# Mutating a minibinder against a peptidase inhibitor family I36 protein

The target is a peptidase inhibitor family I36 protein from Actinomycetes.

Target sequence: MWRRAATAAATLALLATGVTLSPVASAAEACPARQLCLYSSTGFRSMKFQTAKKNTCWSLARYGLVNKVYSYRNNLSVYARFYDKNGRNVWNIRNGGSSGDSSSFSGEAEVCTRHR

Starting binder sequence: QRLTEEEFFRRQEQRGLRGLRQFFQRALQQGKGQAFIEIARDSFPEDEPPQDQQRFLRFLQEEARRAEAAA

In silico complex, binder last:
């Protein structure tokens, strides 16, 4: 009388557990002291640009931020000034300024860390 | 206070904040009036007198409150 052990049953449990991906909640990304941080999502998420440099300008196109600065923290001691592609100032962030939803302001193509 | 409203926006737009009225109207339509006011607080020129800043911010708060009540 030949008895072969049935191997059925254990393998189905592994397939069921393979679909339990925990949702990874996007968390607010901290902005270090004395830095400017620009985010492409509201709620301080999707940081695309950070700098400790003052008196310097950057094209936002390099960072995917043209008209997409949707939250910000300015921990610098100077303003962050936004300019359109014609070089006109369109909006600003004073030193110490912070917003979790800046999507209502637009036109930004360049940012400069300077008072003027 | 329609004349006062127009004067507030005109003054800020003359100081380089182009399109500020249109940004505010869009924000109100989206229920984001308070978020707009946070940005406006950060956007004043350094030489804007504090009492003029406060008058403008109070105006924006009143308008956002009215828009929310009408919704």
């Amino acid at each position: 009388m030949w008895r072969r052990a049935a191997t059925a049953a254990a393998t189905l449990a592994l397939l069921a557990t393979g679909v339990t991906l925990s949702p990874v909640a996007s968390a607010a990304e901290a902005c270090p002291a004395r830095q400017l941080c620009l985010y492409s999502s509201t709620g301080f998420r999707s940081m695309k640009f950070q700098t400790a440099k003052k008196n310097t300008c950057w094209s936002l196109a390099r960072y995917g931020l043209v008209n997409k600065v949707y939250s910000y923290r300015n921990n610098l001691s100077v303003y962050a000034r936004f300019y359109d592609k014609n070089g006109r100032n369109v909006w600003n962030i004073r030193n110490g300024g912070s917003s979790g939803d800046s999507s209502s302001f637009s036109g930004e193509a360049e940012v400069c860390t300077r008072h003027r | 206070q329609r004349l006062t409203e127009e004067e507030f926006f005109r003054r800020q737009e003359q100081r380089g904040l182009r399109g500020l009225r249109q940004f505010f109207q869009r924000a109100l339509q989206q229920g984001k009036g308070q978020a707009f006011i946070e940005i406006a607080r950060d956007s004043f020129p350094e030489d804007e007198p504090p009492q003029d800043q406060q008058r403008f911010l109070r105006f924006l708060q009143e308008e956002a409150r009215r828009a929310e009540a009408a919704a």

All structures and binding changes here come from computer prediction, not from measurement.

## Trial 1: Asp42Trp

Problem: What does Asp42Trp, in the binder's third helix, do to the starting design?

Solution: It is computed to be strongly unfavorable. Asp42 hydrogen-bonds to the target's Tyr72 and to the backbones of Arg94 and Ser98, while lying against Ile93 and Gly97. With tryptophan, the binder cannot be placed reliably. A large ring probably cannot fit this close polar network.

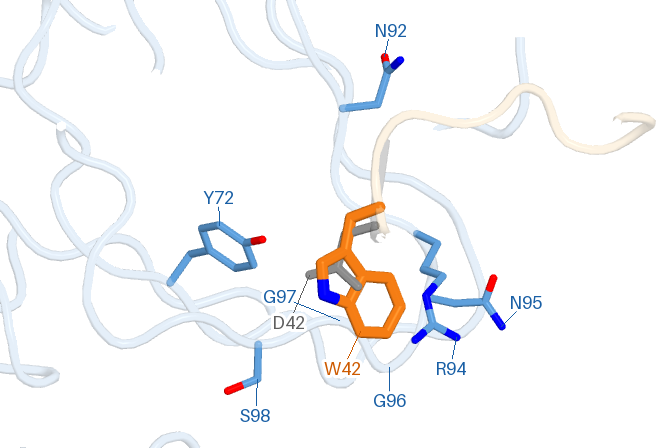
Asp42Trp, laid onto the earlier pose near Tyr72, Arg94 and Ser98, with the old side chain gray, the new one orange and target residues blue. The close-ups each come from a single predicted structure, whose polar contacts are dashed; only those that persist from model to model count as bonds in the text.

## Trial 2: Leu17Arg/Asp42Ser/Glu46Asp

Problem: How does the binder fare with Leu17Arg/Asp42Ser/Glu46Asp?

Solution: The combination is computed to be strongly unfavorable. Originally, the binder's loop residue Leu17 rests on the target's Trp91, and Glu46, in another loop, reaches Tyr79 and His115. The mutations charge the first, shorten the second and trim Asp42 as well. No dependable pose emerges, and the blame cannot be divided.

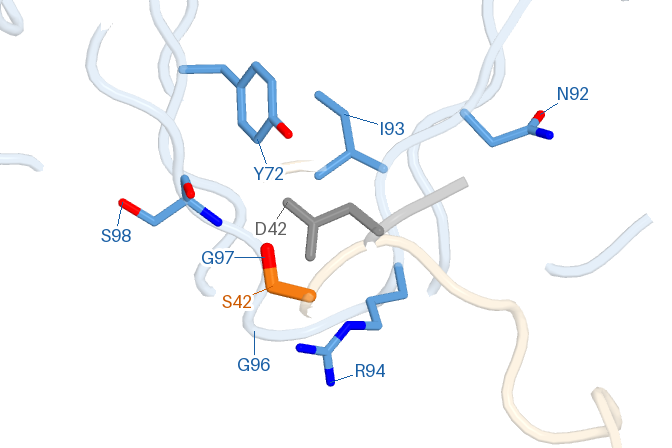
Asp42Ser, laid onto the earlier pose beside the target's Tyr72, Arg94 and Ser98.

## Trial 3: Gly16Ile

Problem: What follows when Gly16Ile adds a branched side chain to a binder loop?

Solution: The result is computed to be unfavorable. Glycine only grazes the target's Asn89 and Val90, whereas isoleucine settles against both. Meanwhile the binder's Arg18 leaves the target's Arg88. The added contact brings no benefit, perhaps because the loop needs glycine's backbone freedom.

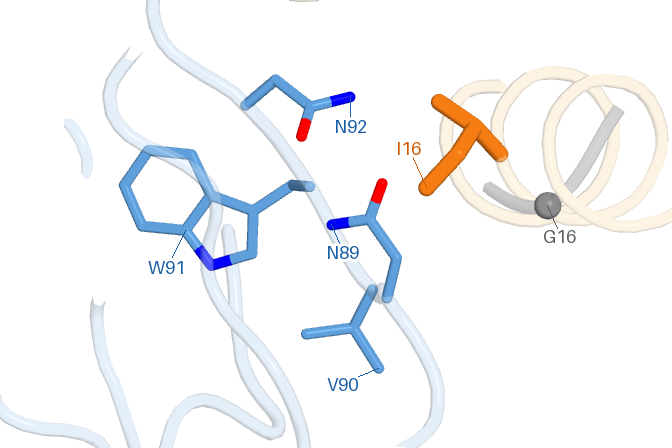
Gly16Ile near the target's Asn89 and Val90.

## Trial 4: Gly16Asn

Problem: What about a polar residue there, with Gly16Asn?

Solution: This too is computed to be unfavorable. Asparagine finds no lasting partner. The binder's Ile39 gains contact with the target's Ser99, but Arg18 again leaves Arg88, and Asp42 no longer packs against the target's Tyr72 and Gly97. With polar and nonpolar replacements both costly, glycine itself seems to suit this loop.

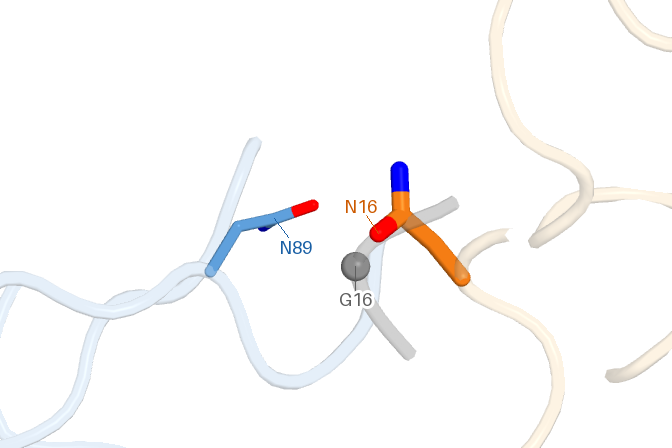
Gly16Asn near the target's Asn89.

## Trial 5: Phe23Trp

Problem: How does Phe23Trp, in the binder's second helix, change the prediction?

Solution: It is computed to be strongly favorable and becomes the running best. Both rings lie against the target's loop residues Phe105 and Ser106, so the broader indole plausibly covers the same patch more fully. The binder's Arg18 leaves the target's Arg88 here too, suggesting that this contact is dispensable.

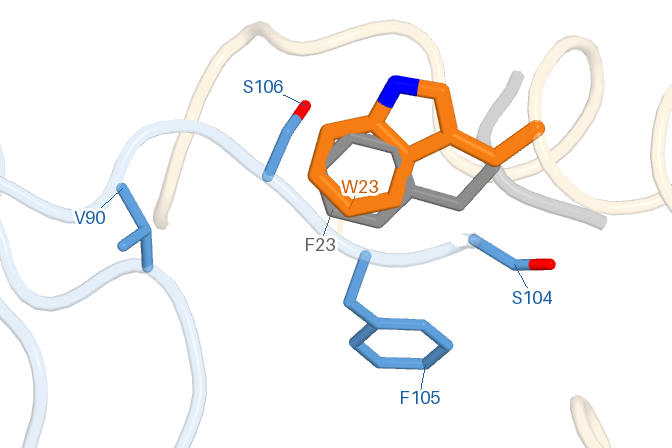
Phe23Trp beside the target's Phe105 and Ser106.

## Trial 6: Ile39Tyr

Problem: With Trp23 in place, what is the effect of Ile39Tyr in the third helix?

Solution: The mutation is computed to be strongly unfavorable. Ile39 nestles among the target's Trp91, Ser102 and Phe105. The tyrosine variant has no trustworthy pose, probably because a long, rigid ring overfills a space suited to a compact side chain.

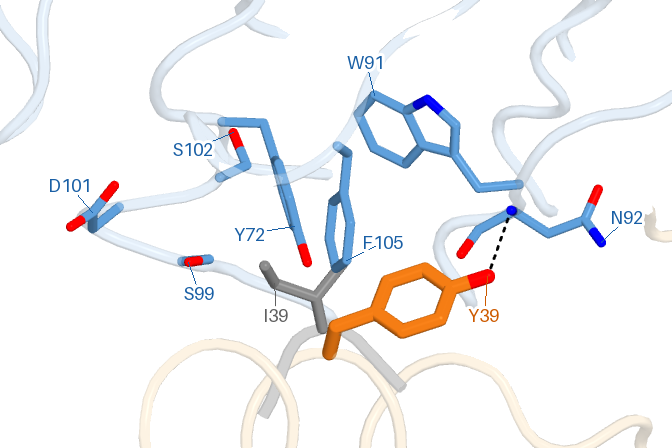
Ile39Tyr among the target's Trp91, Ser102 and Phe105.

## Trial 7: Arg41Trp

Problem: How does Arg41Trp, farther along that helix, compare with the running best?

Solution: It is computed to be unfavorable. Arg41 only brushes the target's Arg94. Tryptophan leans on that residue and forms a hydrogen bond to it through the binder's backbone, while the binder's Glu46 gains a salt bridge to the target's Arg116. These apparent gains do not explain the decline.

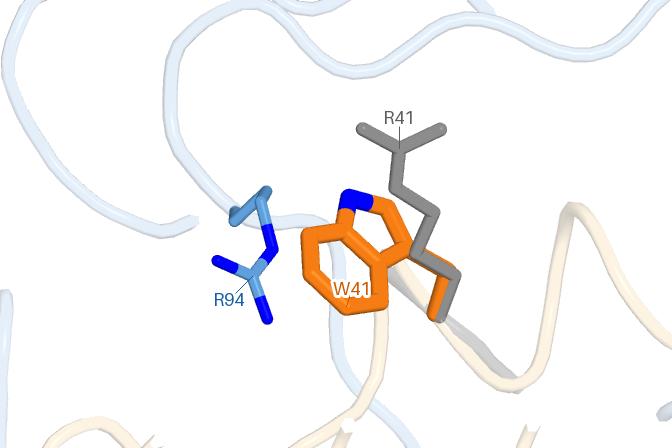
Arg41Trp beside the target's Arg94.

## Trial 8: Leu20Glu/Ile37Val/Ile39Val

Problem: What comes of Leu20Glu/Ile37Val/Ile39Val, spanning the second and third helices?

Solution: Together they are computed to be favorable, and all are carried into the running best. Val39 keeps isoleucine's target partners and adds Tyr72. Glu20 has much less contact with the target's Phe105 than leucine had, and position 37 stays off the interface. The binder's Ala35 gains contact with the target's Asp101, and Glu38 gains a hydrogen bond to Ser99. Smaller valine may let the helix sit closer, but no mutation can be credited alone.

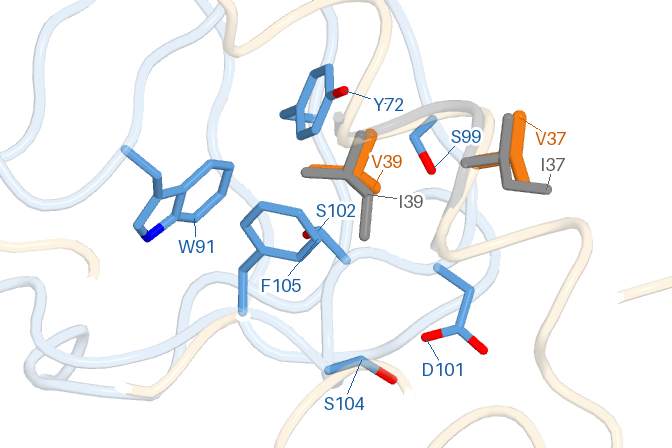
Ile39Val and Ile37Val, with the target's Tyr72, Trp91, Ser102 and Phe105.

## Trial 9: Arg18Ser

Problem: What happens when Arg18Ser removes a charge from a binder loop?

Solution: The change is computed to be about neutral, and the running best keeps arginine. Arg18 has no persistent target contact at this stage, and serine only skims the target's Arg88 and Val90. This side chain seems to contribute little.

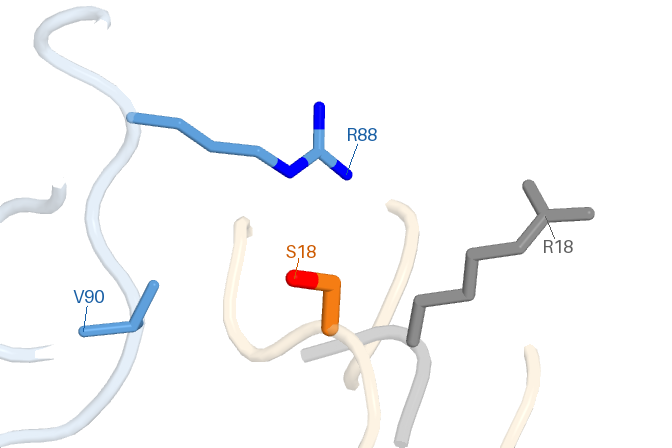
Arg18Ser near the target's Arg88 and Val90.

## Trial 10: Ser43Leu

Problem: How does Ser43Leu, at the end of the third helix, turn out?

Solution: Its effect is computed to be strongly unfavorable. Ser43 hydrogen-bonds with Asn92 in a target strand, through both its own backbone and that of Asn92. Leucine gives up these bonds for packing against the target's Trp91, Asn92 and Phe105, while the binder's Leu17 gains contact with Asn89. Nonpolar bulk apparently cannot replace a close polar fit to the strand.

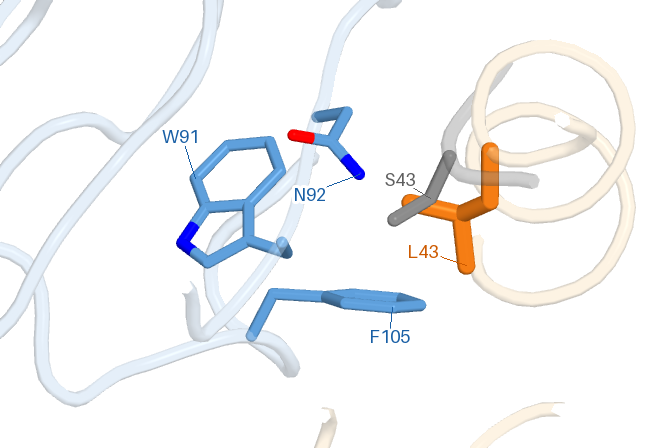
Ser43Leu beside the target's Trp91, Asn92 and Phe105.

## Trial 11: Glu5Leu/Glu63Arg

Problem: What does Glu5Leu/Glu63Arg, in the first and fourth helices, do?

Solution: The pair is computed to be favorable and joins the running best. Neither position holds a target contact before or after. Elsewhere, the binder's Leu17, Glu20 and Trp23 gain packing against the target's Asn89, Phe105 and Ser104, respectively. The effect seems indirect, perhaps through the binder's fold or overall charge, and the mutations' shares are unknown.

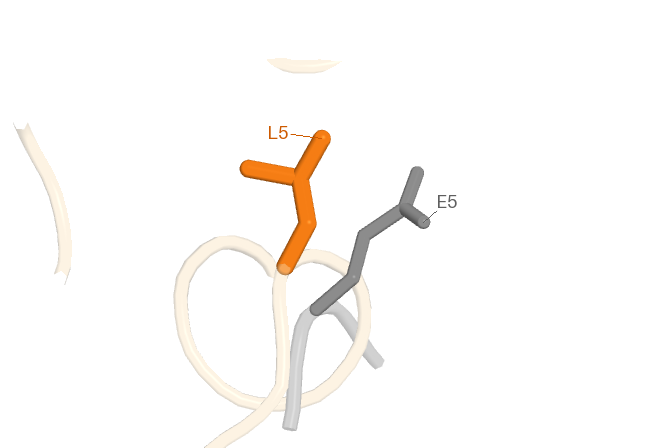
Glu5Leu, with no target residue close enough to be drawn.

## Trial 12: Val39Tyr

Problem: How does Val39Tyr fare in the updated binder?

Solution: Tyrosine is again computed to be strongly unfavorable. It keeps valine's contacts with the target's Trp91 and Phe105 but loses Tyr72 and Ser102. The binder's Arg26 and Gln30 gain hydrogen bonds to the target's Ser104, while Glu38 loses its bond to Ser99, and Glu20 and Trp23 lose some packing. This reshuffling suggests that the oversized ring displaces the binder.

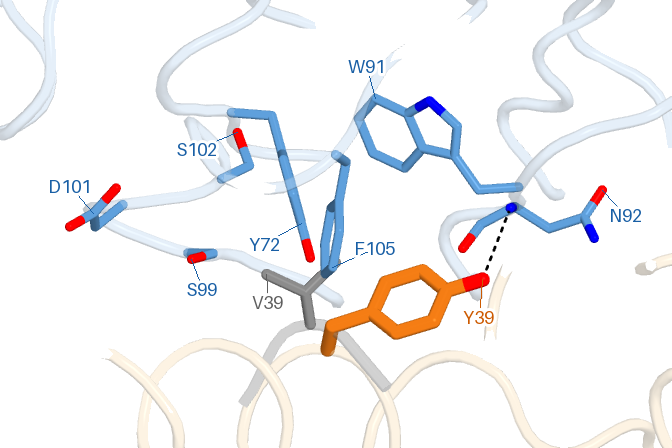
Val39Tyr among the target's Tyr72, Trp91, Ser102 and Phe105.

## Trial 13: Glu38Trp

Problem: What is the outcome of Glu38Trp, one position earlier in the helix?

Solution: It is computed to be unfavorable. Glu38 lies against the target's Ser99 and hydrogen-bonds to it, whereas tryptophan merely grazes Tyr72. The binder's Trp23, Arg41 and Ser43 also lose some packing. A flexible hydrogen-bond acceptor appears to suit this serine better than a bulky ring.

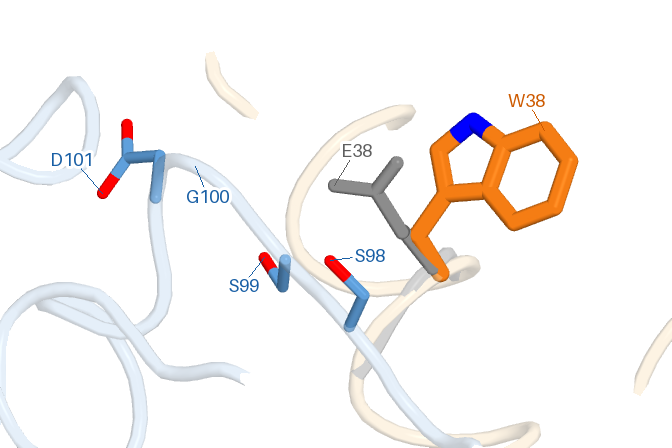
Glu38Trp near the target's Ser99 and Asp101.

## Trial 14: Leu17Tyr/Asp42Gln

Problem: How does Leu17Tyr/Asp42Gln compare with the running best?

Solution: The pair is computed to be unfavorable. Tyr17 retains leucine's contacts with the target's Asn89 and Val90 and adds hydrogen bonds to Asn89 and Asn92. Gln42 preserves aspartate's hydrogen bonds but loses the target's Ile93 and the salt bridge that Asp42 now makes with Arg94. The binder's Glu20, Trp23 and Glu38 also lose contacts. The missing charge is a plausible cause, though the mutations are not separated here.

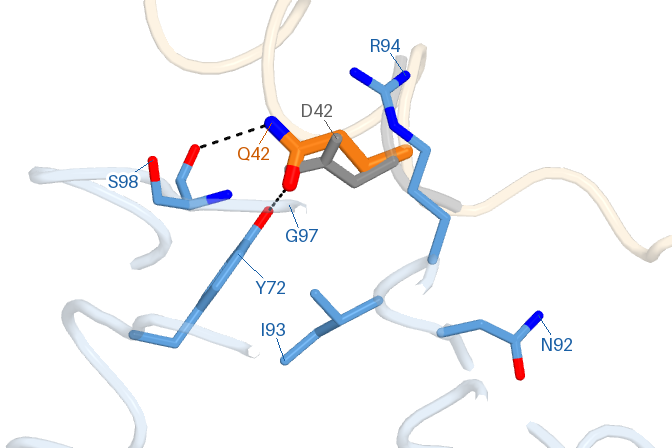
Asp42Gln beside the target's Tyr72, Ile93, Arg94 and Ser98.

## Trial 15: Phe36Gln

Problem: What follows from Phe36Gln, in the third helix?

Solution: The swap is computed to be strongly unfavorable. Both side chains touch the target's Phe105, and the only contact lost is between the binder's Leu17 and the target's Val90. The kind of contact probably matters, since a polar amide is a poor substitute for one aromatic ring against another.

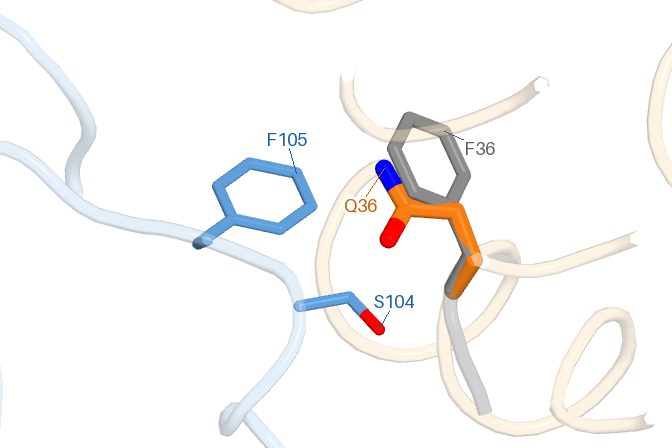
Phe36Gln beside the target's Ser104 and Phe105.

## Trial 16: Asp42Asn

Problem: What does Asp42Asn do, keeping the shape while removing the charge?

Solution: Even this small change is computed to be strongly unfavorable. Asparagine retains the hydrogen bonds but loses the salt bridge to the target's Arg94 and the packing against Tyr72 and Ile93. The binder's Glu20 also leaves the target's Phe105, and Glu38 loses its bond to Ser99. This points to the carboxylate itself as important, consistent with the other replacements tried here.

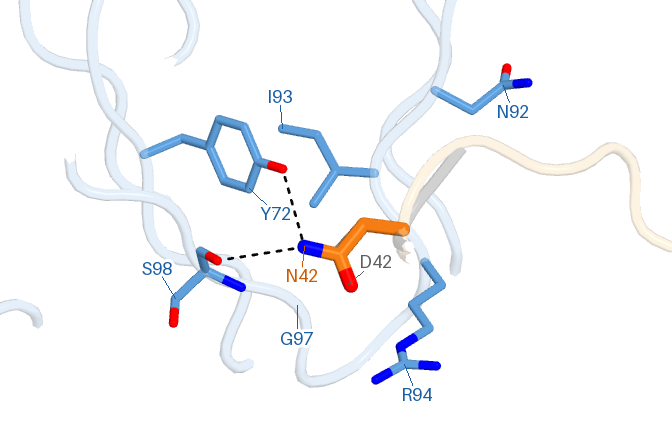
Asp42Asn beside the target's Tyr72, Ile93, Arg94 and Ser98.

## The final design

The overall best comes from trial 11 and carries Glu5Leu/Leu20Glu/Phe23Trp/Ile37Val/Ile39Val/Glu63Arg. Its binding is computed to be far more favorable than that of the starting design, and its interface is confidently predicted.

Final binder sequence: QRLTLEEFFRRQEQRGLRGERQWFQRALQQGKGQAFVEVARDSFPEDEPPQDQQRFLRFLQERARRAEAAA

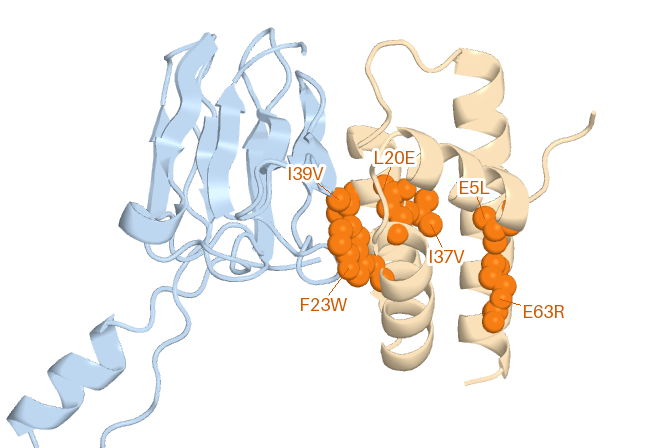
The final complex, with the target pale blue, the binder pale orange and side chains that differ from the start as orange spheres.

## What this target wants from a binder

The predictions favor aromatic residues around the target's Phe105: phenylalanine at binder position 36 and tryptophan at 23, which in the final model also reaches the target's Trp91 and hydrogen-bonds to Ser106. Position 39 suits a compact, branched side chain, valine or isoleucine, against the target's Trp91 and Phe105.

Beside this nonpolar patch, they favor precise polar partners: the binder's Asp42 for the target's Tyr72, Arg94 and Ser98, Ser43 for Asn92, and Glu38 for Ser99. The binder's Lys32 also pairs with the target's Asp101, and Glu46 with His115, though neither is tested alone.

The predictions argue against bulky replacements at binder positions 38, 39, 41, 42 and 43, against neutralizing Asp42, against a polar amide at 36, and against replacing Gly16. Extra contacts alone do not make a better predicted binder.